Recognition of a DUF1499 protein by an antibody Fv

The target is a DUF1499 domain-containing protein from Bacillales: MLSPCPNSPNCVSTMSSPEDKRHYMEPIYYSGHPEKAKSTVRRILGQQKHAEIIHEDENYITTIFTTPLLRFKDDVVFYFGSPGHVHFRSASRIGKGDMGKNKNRMKEITAQFYDQINE

The starting Fv, numbered sequentially along each chain: VH: QVQLVQSGAEVKKPGASVKVSCKASGYTFTSYSIHWVRQAPGQGLEWMGYIIPLSGGTNYHQNFKDRVTMTRDTSISTAYMELSRLRSDDTAVYYCARSIPIFLPHRVFDPWGQGTTVTVSS VL: DIVMSQSPSSLSASVGDRVTITCKSSQSLYAGSFGKNYLAWYQQKPGKSPKLLIYWADTLESGVPDRFSGSGSGTDFTLTISSLQPEDFATYYCQQDADGFTFGQGTKLEIK

All structures and binding outcomes described here come from computational prediction, and none has been measured.

The first variant carries light-chain S33W in CDR-L1, where serine hydrogen-bonds to the backbone of target S92 and, through its own backbone, to target R89. Affinity is expected to stay about the same, and the starting design remains the incumbent. Tryptophan gives up those bonds and lies against target P6, R89, A91 and R93, so the added surface may roughly repay the lost polar contacts.

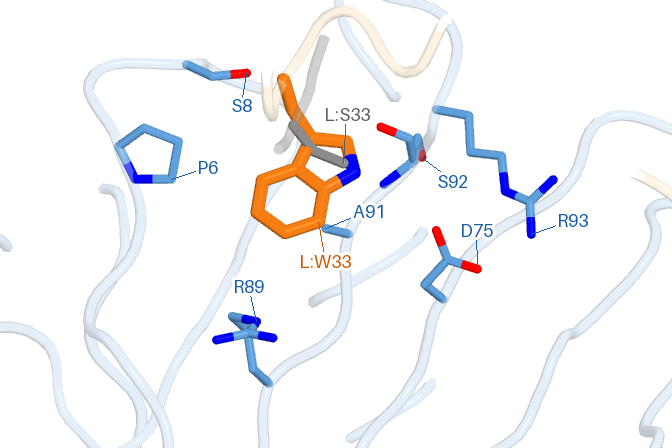
Light-chain S33W is shown with the old side chain in gray, the new one in orange and target residues, including P6, R89, S92 and R93, in blue. The close-ups each come from a single predicted structure, whose polar contacts are dashed; the discussion ignores those that don't recur across predictions.

Heavy-chain Y50V replaces a CDR-H2 tyrosine that hydrogen-bonds to target E52 and the backbone of I53 while resting on I54. This edit is expected to reduce affinity greatly. The complex cannot be modelled reliably, but valine plausibly lacks both the reach and the hydroxyl needed to engage this strand.

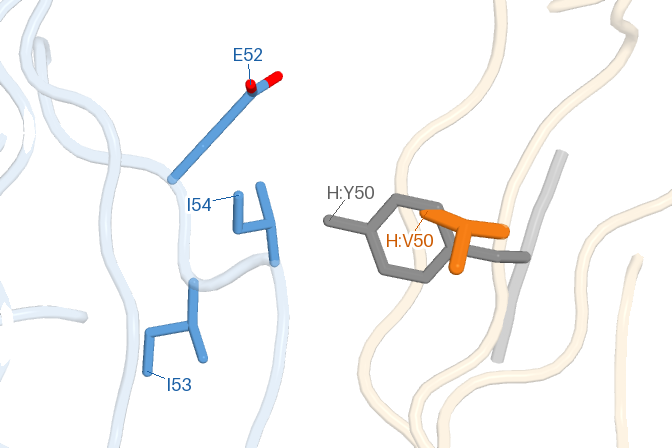
Heavy-chain Y50V is shown beside target E52, I53 and I54.

Heavy-chain F103D alters a CDR-H3 phenylalanine with no consistent target contact. The variant is expected to enhance affinity greatly and becomes the incumbent. Aspartate finds no steady partner either, although light-chain S33 gains a hydrogen bond to target N10, along with backbone bonding and packing with target R93. Direct contacts do not explain the result; an indirect effect on loop shape or charge balance is possible.

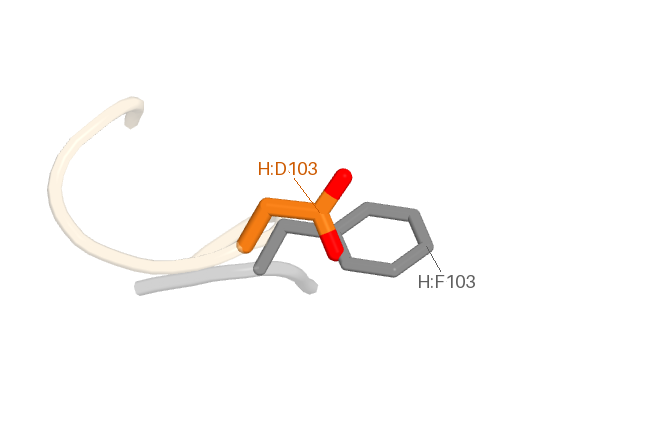
Heavy-chain F103D is shown with no target residue near enough to draw.

Next door, heavy-chain L104G removes a side chain that only grazes target R89. The edit is expected to reduce affinity and is set aside. Glycine sits at the fringe of target I54 and T62, while hydrogen bonds disappear between heavy-chain S33 and target I54 and between light-chain S33 and target N10. A more flexible CDR-H3 may position its neighbours less well.

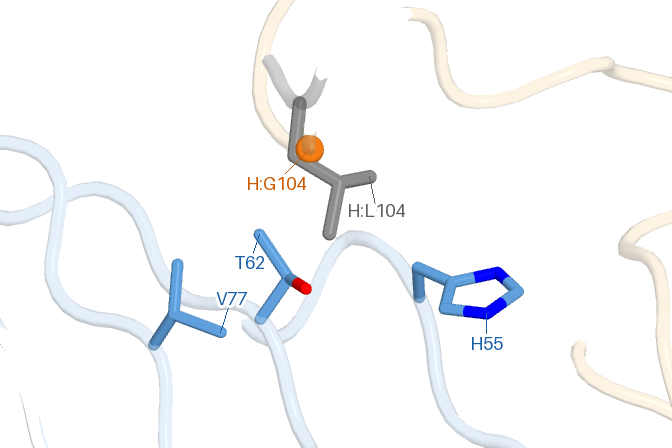
Heavy-chain L104G appears with target H55, T62 and V77.

One variant pairs heavy-chain T30S with light-chain D99P. The CDR-H1 threonine scarcely reaches target E56 and D57, whereas the CDR-L3 aspartate forms salt bridges with target R71 and K73. Together the edits are expected to reduce affinity sharply. Serine remains peripheral, and proline rests against target I64 and K73 without a charge to offer. The lost salt bridges are the likeliest cause, though the pairing does not isolate them.

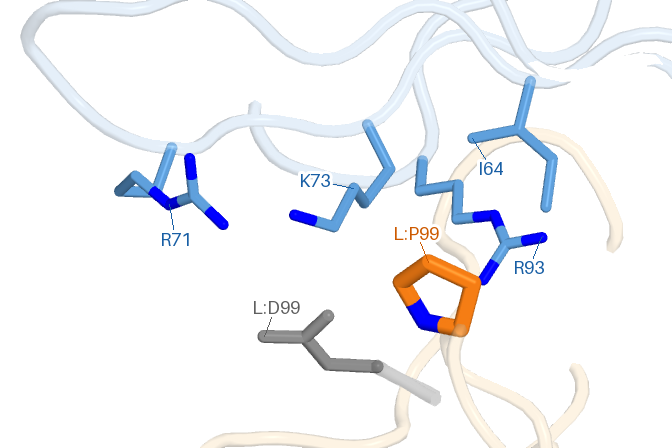
Light-chain D99P is shown among target I64, R71, K73 and R93.

Heavy-chain R107L changes a CDR-H3 arginine that leans on target I54. Relative to the incumbent, it is expected to reduce affinity. Leucine still meets I54, but light-chain S33 no longer lies against target R93. The local contacts explain little, and arginine's length or charge may help organize the surrounding loops.

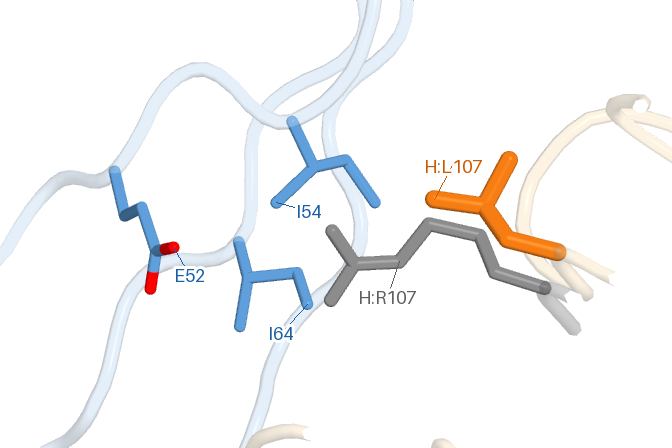
Heavy-chain R107L is drawn with target E52, I54 and I64.

Heavy-chain L54R and P105W come together. The CDR-H2 leucine contacts target E56 and D57, and the CDR-H3 proline contacts target I54 and D75. Predicted affinity is essentially unchanged, so the incumbent stays. Tryptophan extends its reach to target T62, I64 and V77. Arginine adds target E58 but approaches the like charge of target K38, and hydrogen bonds to target I54 and N10 are lost elsewhere. Gains and losses may cancel.

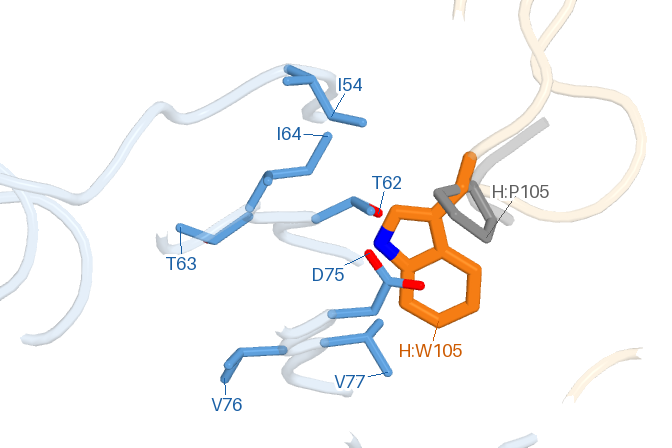
Heavy-chain P105W is shown with target residues including I54, T62, I64, D75 and V77.

Light-chain D99R reverses the charge of the aspartate that pairs with target R71 and K73. The reversal is expected to reduce affinity greatly. No dependable bound structure emerges, but repulsion from those basic residues is a reasonable inference. Together with the proline variant, this suggests that the position needs a negative charge.

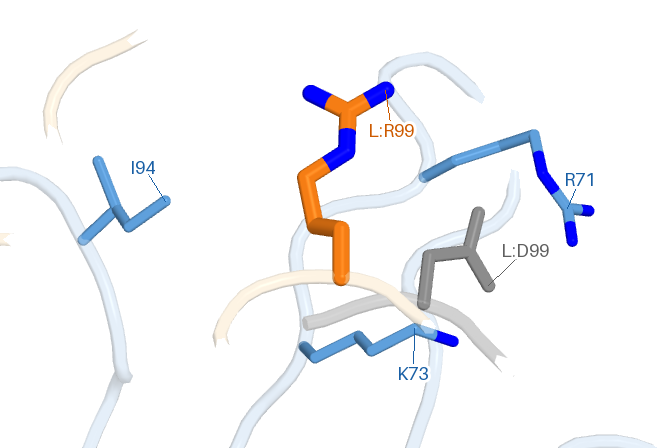
Light-chain D99R appears beside target R71, K73 and I94.

In CDR-H2, heavy-chain N59P replaces an asparagine that hydrogen-bonds to target E52. The variant is expected to reduce affinity by a wide margin. Proline only brushes target E52 and I53, and heavy-chain S33 loses its bond to the target I54 backbone. Proline cannot donate a hydrogen bond and may also distort the local backbone.

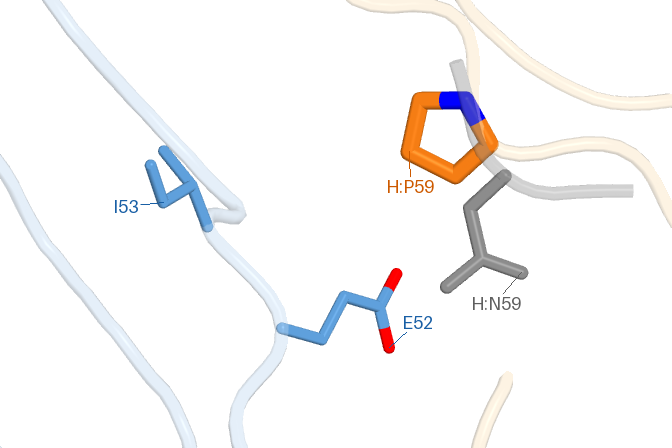
Heavy-chain N59P is shown next to target E52 and I53.

Heavy-chain P101L exchanges a CDR-H3 proline that sits against target H55. It is expected to enhance affinity and joins heavy-chain F103D in the incumbent. Leucine keeps the H55 contact and also reaches target T62. The longer nonpolar side chain probably fills the space over these strands better, enough to outweigh the loss of the bond from heavy-chain S33 to target I54.

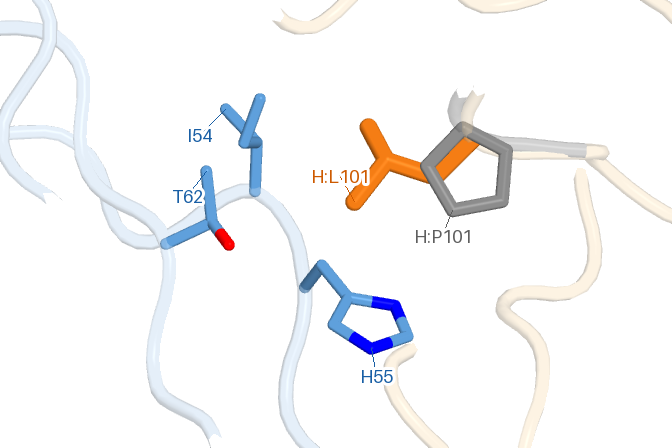
Heavy-chain P101L is drawn with target I54, H55 and T62.

Heavy-chain P105H and R107W jointly alter CDR-H3, where the proline now touches target I54, T62 and D75 and the arginine touches I54. The pair is expected to reduce affinity greatly. Tryptophan retains target I54, while histidine keeps D75, leaves I54 and T62, and hydrogen-bonds to target R89 and, through its backbone, R93. Meanwhile light-chain G32 and S33 lose their backbone bonds to R93. The new bonds may come at the expense of CDR-L1's hold, though neither edit can be blamed alone.

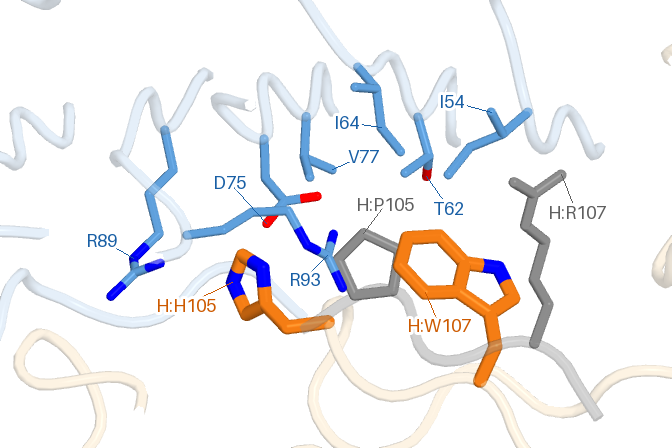
Heavy-chain P105H and R107W are shown with target residues including I54, T62, D75, R89 and R93.

Another variant combines heavy-chain S33N with light-chain A98Y. The CDR-H1 serine now makes only marginal contact with target I54, and the CDR-L3 alanine bonds through its backbone to target R93. The combination is expected to enhance affinity, and both edits enter the incumbent. Asparagine hydrogen-bonds to the I54 backbone, while tyrosine keeps the R93 bond and lies against target K73 and R93. Heavy-chain Y50 loses its packing with target I54. A longer polar reach and an aromatic face suited to long basic side chains could both help, but their shares cannot be separated.

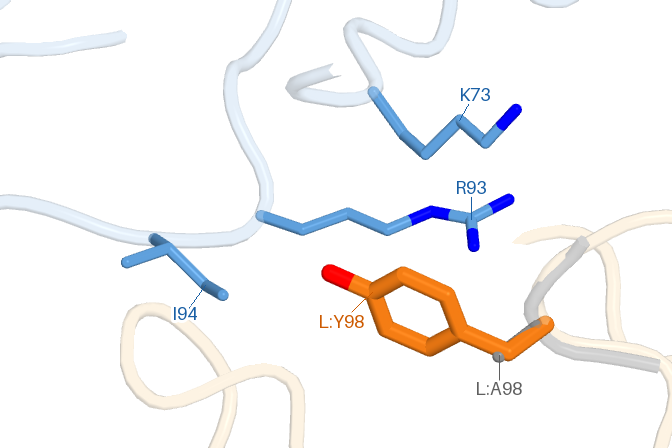
Light-chain A98Y appears with target K73, R93 and I94.

Light-chain A31L enlarges a CDR-L1 alanine in contact with target R93. This is expected to reduce affinity. Leucine still touches R93, but light-chain S33 loses its packing there and its hydrogen bonds to the R93 backbone. The extra bulk probably keeps the loop from settling closely.

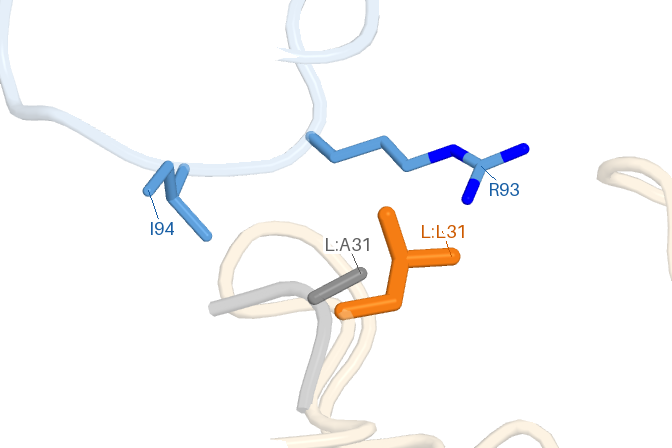
Light-chain A31L is shown beside target R93 and I94.

Heavy-chain P105F and light-chain A31W replace the proline over target I54, T62 and D75 and the alanine against target R93. The variant is expected to reduce affinity, leaving the incumbent in place. Phenylalanine contacts target D75 and V77 but gives up I54 and T62. Tryptophan meets target D75 and R93 and hydrogen-bonds to the S92 backbone. Light-chain S33 loses the same contacts as with light-chain A31L, which again suggests crowding, although phenylalanine may contribute.

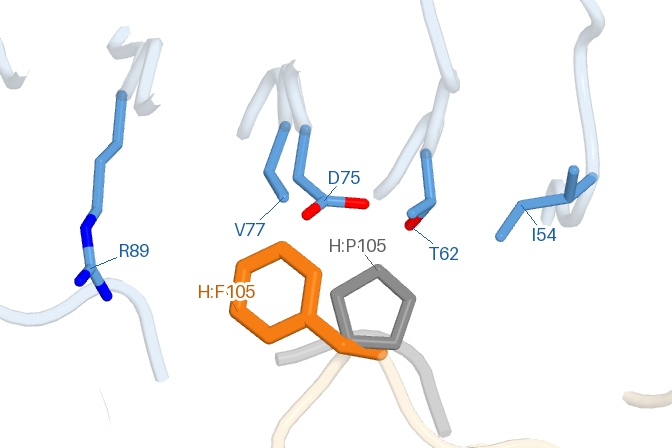
Heavy-chain P105F is drawn with target I54, T62, D75, V77 and R89.

The best design overall carries heavy-chain S33N, P101L and F103D with light-chain A98Y, a set expected to enhance affinity greatly over the start: VH: QVQLVQSGAEVKKPGASVKVSCKASGYTFTSYNIHWVRQAPGQGLEWMGYIIPLSGGTNYHQNFKDRVTMTRDTSISTAYMELSRLRSDDTAVYYCARSILIDLPHRVFDPWGQGTTVTVSS VL: DIVMSQSPSSLSASVGDRVTITCKSSQSLYAGSFGKNYLAWYQQKPGKSPKLLIYWADTLESGVPDRFSGSGSGTDFTLTISSLQPEDFATYYCQQDYDGFTFGQGTKLEIK

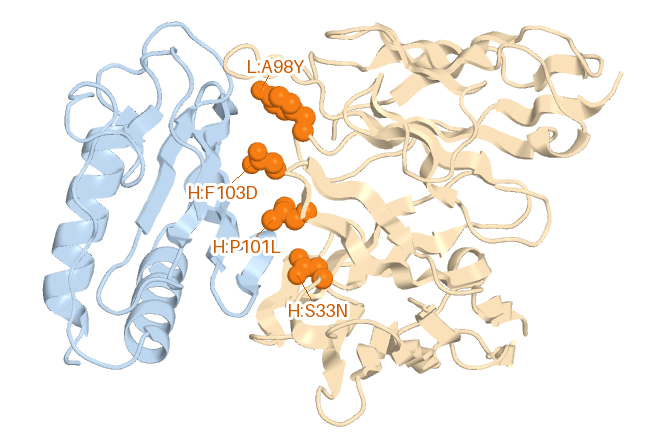
The whole final complex is shown with the target in pale blue, the binder in pale orange and the side chains that differ from the start as orange spheres.

The predictions favor a binder that engages both the target strand from E52 to D57 and the basic residues R71, K73 and R93. Along the strand, they favor hydrogen-bonding side chains at heavy-chain Y50 and N59, probably joined by heavy-chain N33, and a nonpolar heavy-chain L101 spanning target H55 and T62. Elsewhere in the heavy chain, aspartate is preferred to phenylalanine at 103 despite making no steady contact, leucine to glycine at 104, and arginine to leucine at 107.

In the light chain, the predictions favor an acidic D99 facing target R71 and K73, and a small A31 that lets G32 and S33 bond to the backbone of target R93. An aromatic light-chain Y98 is favored in combination with heavy-chain S33N. They argue against removing or reversing the charge at light-chain 99, adding bulk at light-chain 31, and placing valine at heavy-chain 50 or proline at heavy-chain 59. Larger rings at heavy-chain 105, tried only alongside other edits, bring no predicted gain, so extra contact surface is best sought where it leaves the backbone bonds to target R93 intact.